Editing a minibinder against a tetratricopeptide repeat protein

The target is a tetratricopeptide repeat protein.

Target sequence: MKRTLLKTIALGSFLTCSAAAMADQSDYKLMVIEDSVAAAPEFEQPFNSCALNVESKNYTEAEAICTQAIALLKESRGPRLKVRELTSFALSNRGVARMMAKKDTAGLSDLYEAYQISKNSLVSHNLTRAKEDLSL

Starting minibinder: MDAELFAEKIPELVKDYGFAEHDLFAFVYYIKRLAKTGEVSSDDKEFLAKIEAYVEANGGKLPKEVLEIIEEVREALA

Modelled complex:
């Protein structure tokens, strides 16, 4: 199967805003798929588009697009472990979009689900950050 | 509203009543926030509807303590 490269994007790293203005919310991280080979999976475009919309502060659009990516991942016939990992990242990206849109409960639920699917460091970071934001 | 009591029921709700654990963890946060600040937002009603779907799926037959907490949340959002 093709080799998939992933890139973590910190929300604050793409903005020239002051670090103090972004400190608590800028620590969330997003995942993107960098290796756009010729036979890109159907979920790749919405997966990446969700992250880009979060960066652009289009949180309602990001939520919808990540939901589309998650649905496509559920129907994917790719390698099971990779699909599970990508599903975890897609849920984490949607959770971030929801947290940034002040949909705290829905965002937290997404981050918990992402963590249950895969306990990777990006999802663990986002879940911890969300719990800190909500004084949990 | 007793978030700790609700959290103690999470294993039973997952095992015997088919709840998704991630939804229950988020609901514990919601109960804590509501008890601490009294803040209510539009997404609270949407998430409560999700919890209500679990109640309906079980025919309303959940542990009494859980139903009482859910009723307290309903009243706070009314």
């Amino acid at each position: 199967m093709k080799r998939t490269l992933l890139k973590t994007i910190a929300l604050g790293s793409f903005l020239t805003c002051s670090a103090a203005a972004m400190a608590d919310q800028s620590d969330y991280k997003l995942m993107v798929i960098e290796d756009s080979v010729a036979a890109a999976p159907e979920f790749e475009q919405p997966f990446n588009s969700c992250a880009l919309n979060v960066e652009s502060k289009n949180y309602t659009e990001a939520e919808a697009i990540c939901t589309q990516a998650i649905a496509l991942l559920k129907e994917s016939r790719g390698p099971r472990l990779k699909v599970r990992e990508l599903t975890s990242f897609a849920l984490s990206n949607r959770g971030v979009a929801r947290m940034m849109a002040k949909k705290d409960t829905a965002g937290l639920s997404d981050l918990y689900e992402a963590y249950q699917i895969s306990k990777n460091s990006l999802v663990s970071h986002n879940l911890t950050r969300a719990k800190e934001d909500l004084s949990l | 509203m007793d978030a700790e009591l609700f959290a103690e029921k999470i294993p039973e709700l997952v095992k015997d009543y088919g709840f998704a654990e991630h939804d229950l963890f988020a609901f514990v946060y919601y109960i804590k926030r509501l008890a601490k600040t009294g803040e209510v937002s539009s997404d609270d009603k949407e998430f409560l509807a999700k919890i209500e779907a679990y109640v309906e799926a079980n025919g309303g037959k959940l542990p009494k303590e859980v139903l009482e907490i859910i009723e307290e949340v309903r009243e706070a959002l009314a």

Every structure and every effect on binding described here comes from a computer model's assessment of the complex, and none has been measured.

1. The first candidate changes phenylalanine 25 to leucine in the binder's second helix. Predicted binding is stronger. The starting design cannot be placed reliably on the target, whereas this one settles with Leu25 against the target's Tyr112. Leucine keeps the position hydrophobic with less bulk, which may let it fit more easily beside the tyrosine ring. This candidate becomes the parent, the design on which new edits are made and judged.

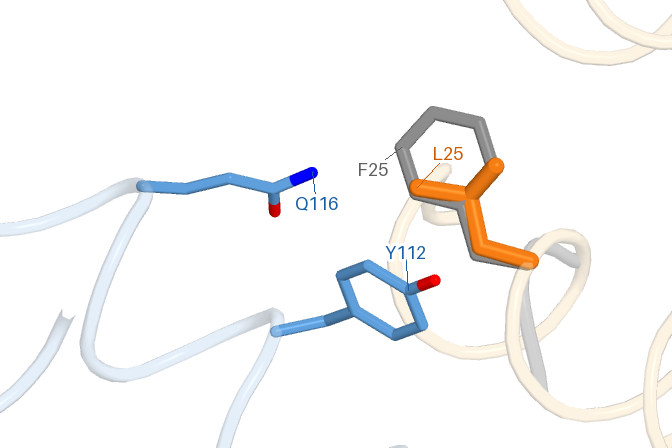
Phenylalanine 25 to leucine near target Tyr112 and Gln116, with the old side chain in gray, the new one in orange and target residues in blue. These views use one predicted model apiece and draw its polar contacts as dashes; a bond that most other predictions lack is treated as absent in the text.

2. Changing lysine 9 to phenylalanine, in the binder's first helix, is predicted to boost binding. Neither side chain makes a lasting contact with the target. Elsewhere, binder Ser41 and Ser42 gain hydrogen bonds to the backbone of target Lys102. The effect is presumably indirect, perhaps through the way the binder's helices sit together, and the new bonds need not be its cause. Phe9 joins Leu25 in the parent.

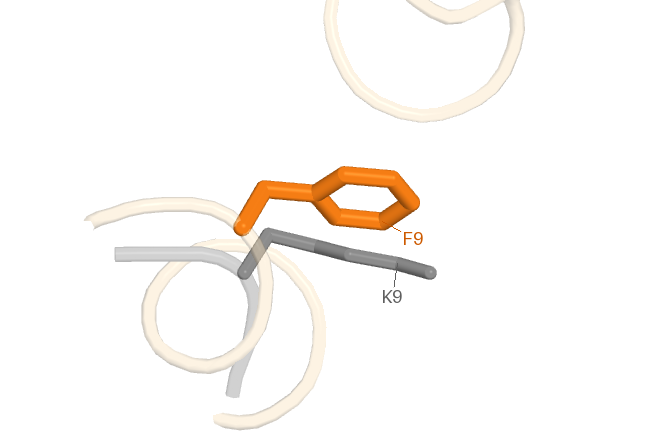
Lysine 9 to phenylalanine, with no target residue close enough to draw.

3. This candidate changes histidine 22 to asparagine in the second helix, and predicted binding is much weaker. Like the histidine, Asn22 lies against target Tyr112 and Glu113, and it adds hydrogen bonds to the side chain and backbone of target Ser109. However, binder Tyr30 leaves target Thr105, and binder Ser41 loses its bond to target Lys102. A small amide seems a poor substitute for the imidazole ring, even with the added hydrogen bonds.

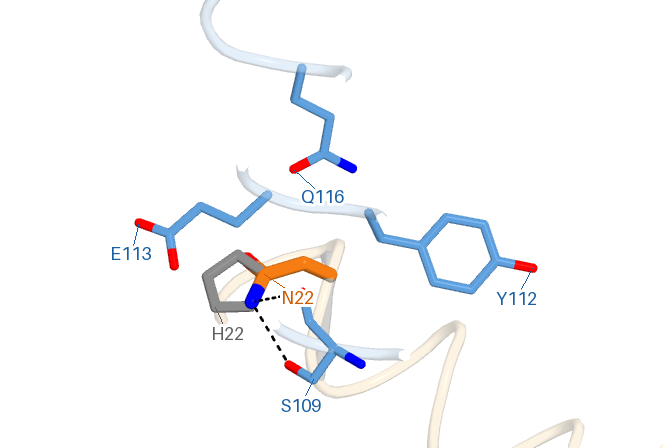
Histidine 22 to asparagine among target Ser109, Tyr112, Glu113 and Gln116.

4. Next is tyrosine 29 to valine, also in the second helix. The edit is predicted to diminish binding sharply. In the parent, Tyr29 rests on the target's Leu108 and Leu136; with valine, the binder has no dependable placement. A short, branched side chain probably cannot reach these leucines, and valine is also less suited to a helix.

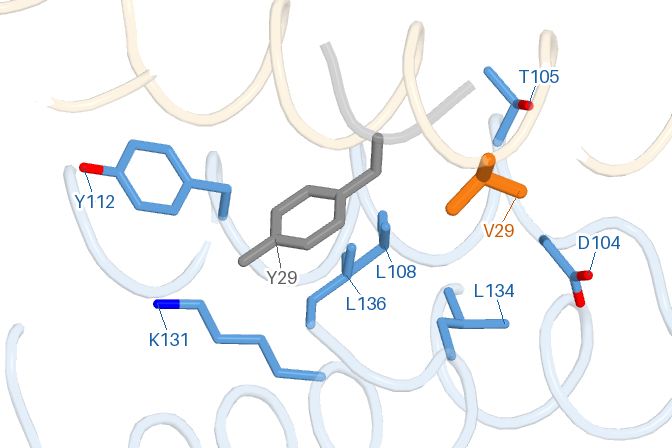
Tyrosine 29 to valine, with target residues including Asp104, Thr105, Leu108, Leu134 and Leu136.

5. Two edits come together here, histidine 22 to leucine and serine 41 to lysine. Predicted binding is far weaker. The parent's His22 contacts target Tyr112 and Glu113, while its loop residue Ser41 hydrogen bonds to target Asp104 and the Lys102 backbone. The candidate's position on the target is too uncertain to assign new contacts. Losing either the polar ring or the small hydroxyl could matter, and the pair does not separate them.

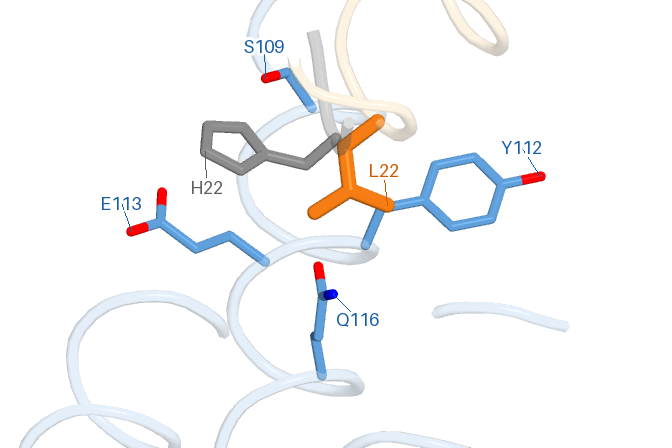
Histidine 22 to leucine beside target Ser109, Tyr112, Glu113 and Gln116.

6. In the binder's third helix, changing phenylalanine 47 to histidine makes predicted binding much weaker. Phe47 spans target Thr105, Ala106 and Ser109, but His47 keeps only Thr105. Binder Ala26 and Tyr30 also come away from target Leu108 and Thr105 respectively, and binder Ser41 loses its bond to target Lys102. This patch of small side chains appears to prefer a broad nonpolar ring to a smaller polar one.

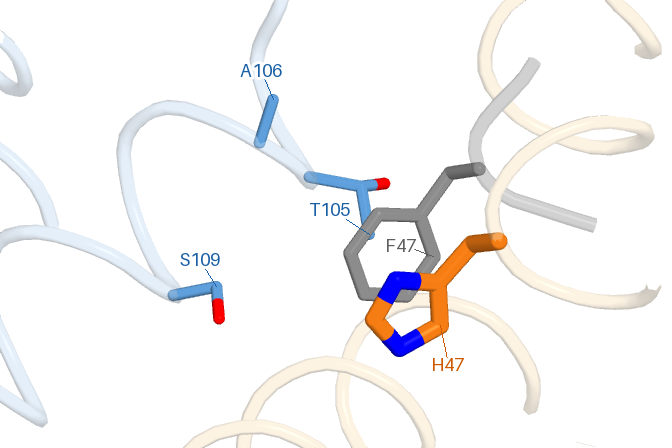
Phenylalanine 47 to histidine at target Thr105, Ala106 and Ser109.

7. Pairing alanine 26 to glutamine with arginine 33 to glutamine, both in the second helix, is predicted to diminish binding greatly. Ala26 normally nestles among target Thr105, Leu108 and Ser109, and Arg33 forms a salt bridge with target Asp104. No reliable complex emerges after the edits. Glutamine may be too long for position 26, and it removes the charge at position 33, so either edit could be responsible.

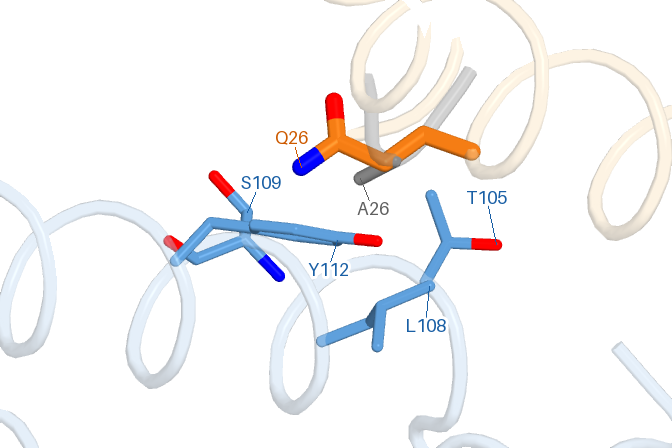
Alanine 26 to glutamine near target Thr105, Leu108, Ser109 and Tyr112.

8. With alanine 26 to tryptophan and lysine 32 to tyrosine, predicted binding is much weaker. The parent's Lys32, on the second helix, only grazes target Leu136, whereas its Ala26 sits close against the target helix. The candidate finds no convincing docking position. Crowding from an indole in place of a methyl group is the likelier explanation, although neither edit is tested alone.

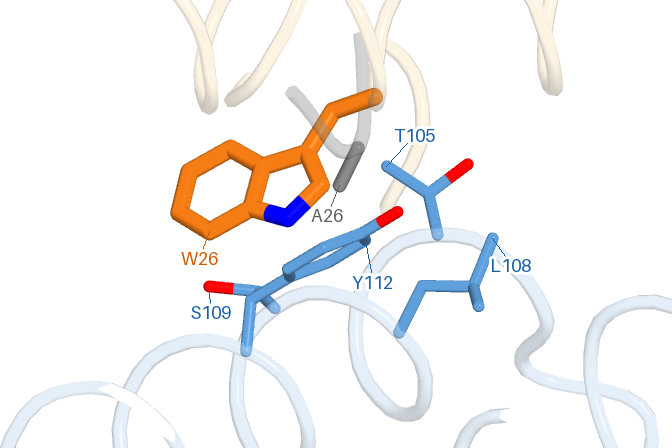
Alanine 26 to tryptophan, shown with target Thr105, Leu108, Ser109 and Tyr112.

9. The edit histidine 22 to aspartate is predicted to diminish binding severely. The ring that lay against target Tyr112 and Glu113 is gone, and the binder no longer takes up a well-defined position. Aspartate would bring a negative charge near target Glu113, so repulsion may add to the cost of losing the ring.

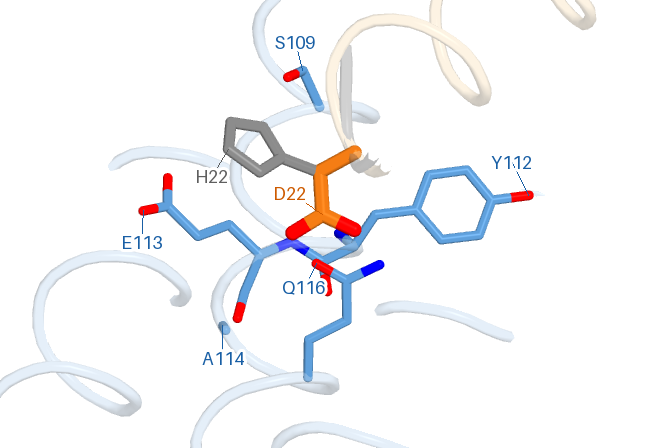
Histidine 22 to aspartate, laid onto the parent's pose, near target Ser109, Tyr112, Glu113 and Gln116.

10. Changing glutamate 21 to aspartate in the second helix leaves predicted binding far weaker. Both residues hydrogen bond to target Gln116, but binder Ser41 and Ser42 lose their bonds to the backbone of target Lys102. The shorter side chain might make the binder shift to reach Gln116. That is only an inference, and the contacts do not clearly account for so large a drop.

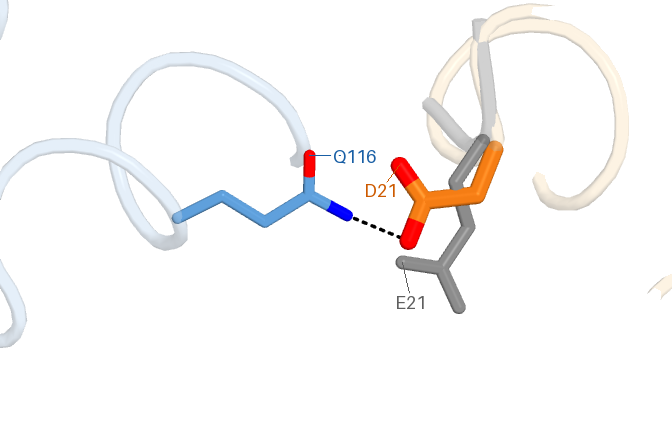
Glutamate 21 to aspartate next to target Gln116.

11. This candidate combines tyrosine 30 to leucine in the second helix with aspartate 43 to phenylalanine in the third. Predicted binding is much stronger. Tyr30 pressed against target Thr105, which Leu30 merely brushes. Asp43 contacted target Lys103 and hydrogen bonded to the backbone of target Ala106, while Phe43 lies against target Lys102 and Lys103. Lysine has a long hydrocarbon stem that can suit an aromatic ring, which may explain the gain, though the two edits cannot be credited separately here. Binder Ser41 and Ser42 lose their bonds to Lys102, so these are evidently dispensable in this design. Both edits enter the parent.

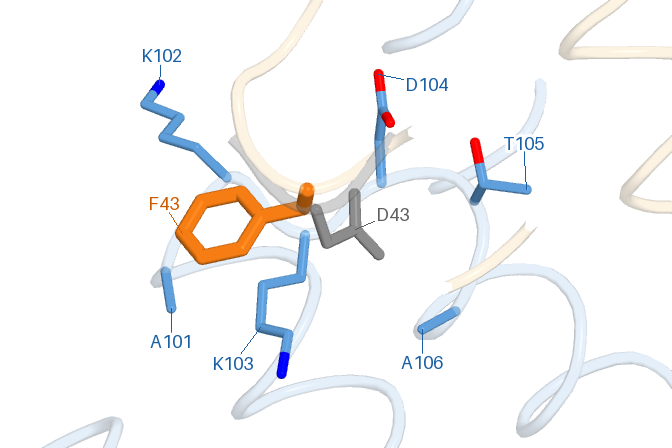
Aspartate 43 to phenylalanine beside the target stretch from Ala101 to Ala106.

12. On the new parent, histidine 22 to aspartate gives much weaker predicted binding. His22 now fits against target Ser109, Tyr112 and Glu113, and hydrogen bonds to Glu113 and Gln116. Asp22 keeps that packing but bonds to Ser109 instead, with its negative charge close to that of Glu113. Binder Phe47 also loses touch with Ser109. Repulsion is plausible, but neutral asparagine fared badly too, suggesting that the histidine ring itself matters.

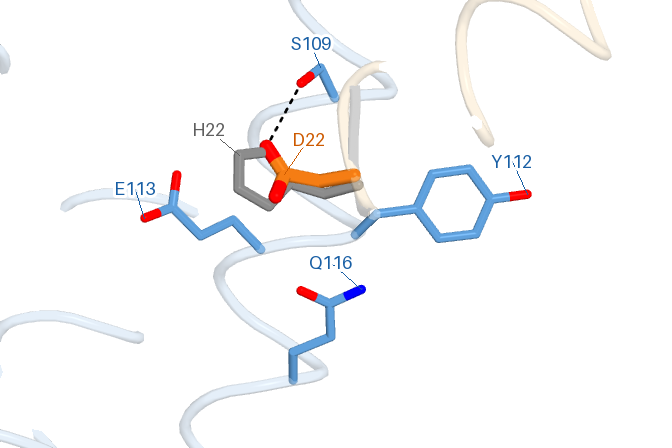
Histidine 22 to aspartate among target Ser109, Tyr112, Glu113 and Gln116.

13. In the fourth helix, glutamate 75 to lysine leaves predicted binding essentially unchanged. Neither residue has a persistent contact with the target, which probably explains why a charge reversal is tolerated. Binder His22 trades its packing against target Ser109 for a hydrogen bond and loses its bond to target Glu113, apparently at little cost. The parent keeps Glu75.

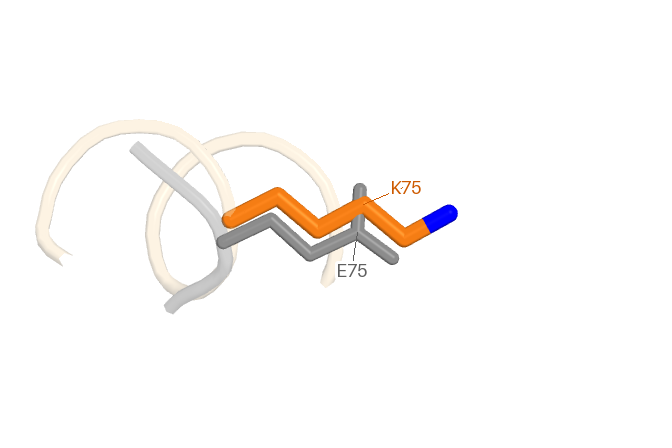
Glutamate 75 to lysine, with no target residue near enough to appear.

14. Next comes leucine 30 to phenylalanine, for which predicted binding is weaker. Phe30 makes fuller contact with target Thr105 than leucine does, and binder Arg33 gains a hydrogen bond to the same threonine. These added contacts do not explain the result. An aromatic ring may simply fit less comfortably at this position, and Leu30 stays.

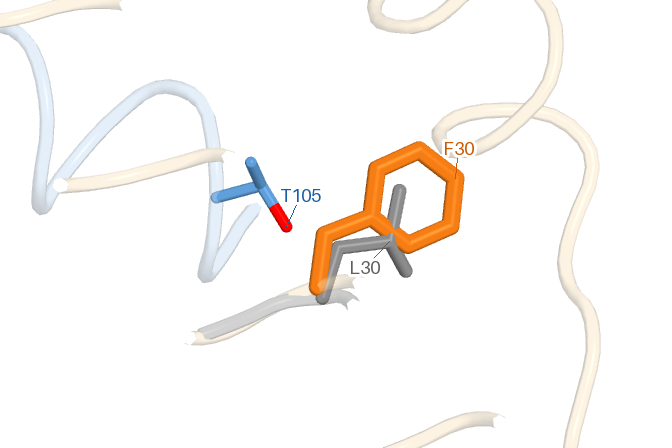
Leucine 30 to phenylalanine beside target Thr105.

15. Applied to the current parent, phenylalanine 47 to histidine is predicted to diminish binding substantially. As in candidate 6, histidine holds on to target Thr105 but gives up Ala106 and Ser109. Binder Leu30 gains contact with Thr105, while binder Ala26 loses contact with target Thr105 and Leu108. Similar losses in two different parents suggest that Phe47 both covers its own patch and helps seat the second helix.

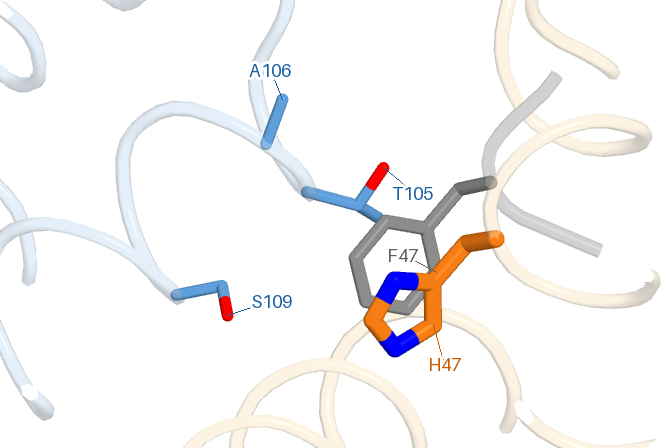
Phenylalanine 47 to histidine, shown with target Thr105, Ala106 and Ser109.

16. After changing tyrosine 29 to phenylalanine, predicted binding is far weaker. The ring still meets target Asp104, Thr105, Leu108, Leu134 and Leu136, but without the hydroxyl it cannot hydrogen bond to Asp104. Binder His22 also rearranges its contacts, just as it did harmlessly in candidate 13. That leaves the missing hydroxyl as the likeliest cause, perhaps because a partly covered carboxylate needs a hydrogen bond donor.

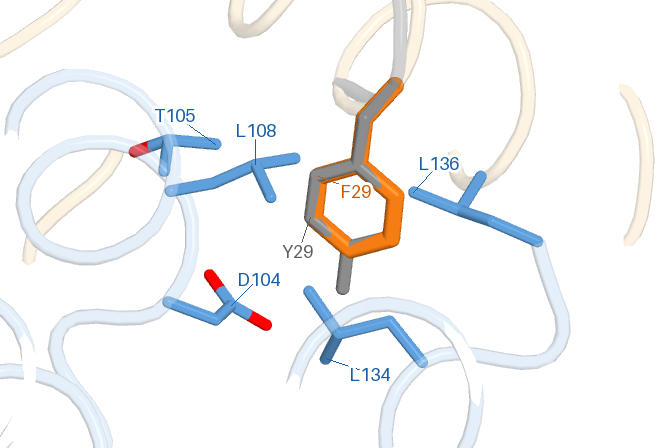
Tyrosine 29 to phenylalanine among target Asp104, Thr105, Leu108, Leu134 and Leu136.

17. Together, glutamate 21 to leucine and alanine 26 to phenylalanine are predicted to diminish binding sharply. The parent's Glu21 bonds to target Gln116, and its Ala26 tucks against target Thr105, Leu108 and Ser109. The candidate has no trustworthy bound arrangement. Leucine's side chain cannot make the hydrogen bond, and phenylalanine probably overfills the alanine's space, but their shares of the loss are unknown.

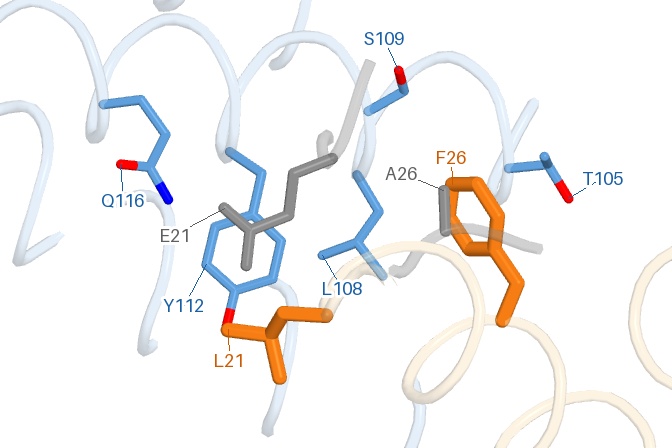
Alanine 26 to phenylalanine and glutamate 21 to leucine near target Thr105, Leu108, Ser109, Tyr112 and Gln116.

18. This candidate changes aspartate 23 to isoleucine and leucine 25 to phenylalanine, both in the second helix. Predicted binding is much weaker. Asp23 hydrogen bonds to target Ser109, which Ile23 hardly reaches, while Phe25 contacts target Tyr112 as leucine did. The lost bond may matter, and so may undoing the helpful edit of candidate 1. Neither edit is kept.

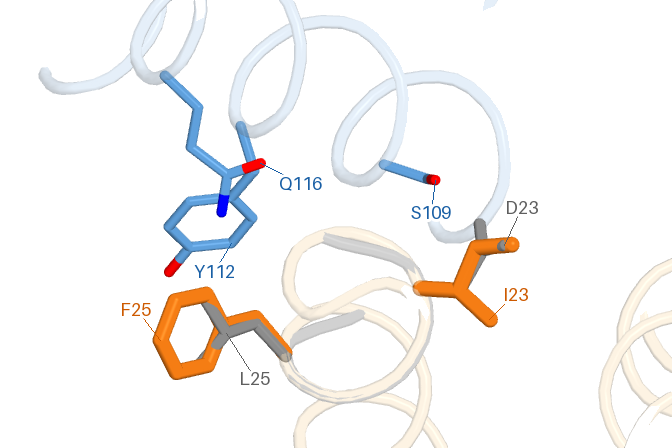
Leucine 25 to phenylalanine and aspartate 23 to isoleucine near target Ser109, Tyr112 and Gln116.

The best design overall is candidate 11, which carries lysine 9 to phenylalanine, phenylalanine 25 to leucine, tyrosine 30 to leucine and aspartate 43 to phenylalanine. Its predicted binding is much stronger than that of the starting design, and its interface is modelled with confidence.

Final sequence: MDAELFAEFIPELVKDYGFAEHDLLAFVYLIKRLAKTGEVSSFDKEFLAKIEAYVEANGGKLPKEVLEIIEEVREALA

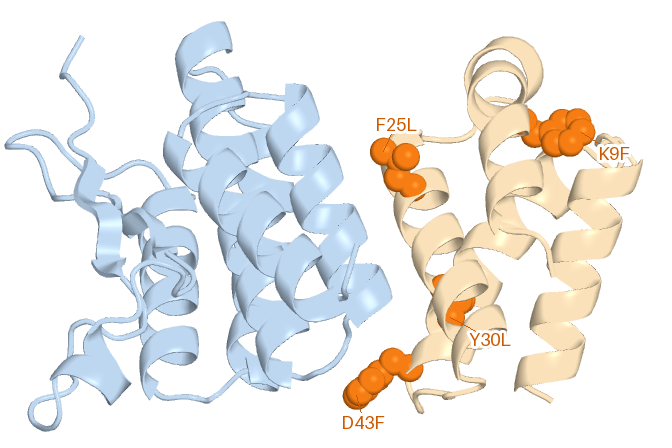
The whole final complex, with the target in pale blue, the binder in pale orange and side chains that differ from the start as orange spheres.

For this target, the predictions favor a binder whose second helix lies along the target surface from Asp104 to Gln116. At binder position 29 they favor tyrosine, with its ring against target Leu108, Leu134 and Leu136 and its hydroxyl bonded to Asp104. At position 22 they favor histidine, which can rest on target Tyr112 while bonding to Glu113 and Gln116. Leucine is preferred to phenylalanine at binder positions 25 and 30, and glutamate to aspartate at 21, opposite target Gln116. The binder's small Ala26 and its Asp23, which bonds to target Ser109, also look worth keeping, although both were only changed alongside other edits.

On the binder's third helix, the predictions favor a nonpolar ring at position 47, covering target Thr105, Ala106 and Ser109. The best design also places Phe43, introduced together with Leu30, against target Lys102 and Lys103, while binder Glu46 forms a salt bridge with Lys103. Away from the interface, binder Phe9 is favored over lysine for reasons the contacts leave unclear.

The predictions argue against bulk at binder position 26, asparagine or aspartate at 22, histidine at 47 and loss of the hydroxyl at 29. Seemingly conservative edits at 21 and 29 carry large predicted costs, and added contacts at 22 and 30 can come with weaker predicted binding, so the fit of each side chain appears to matter more than how much of the target it touches.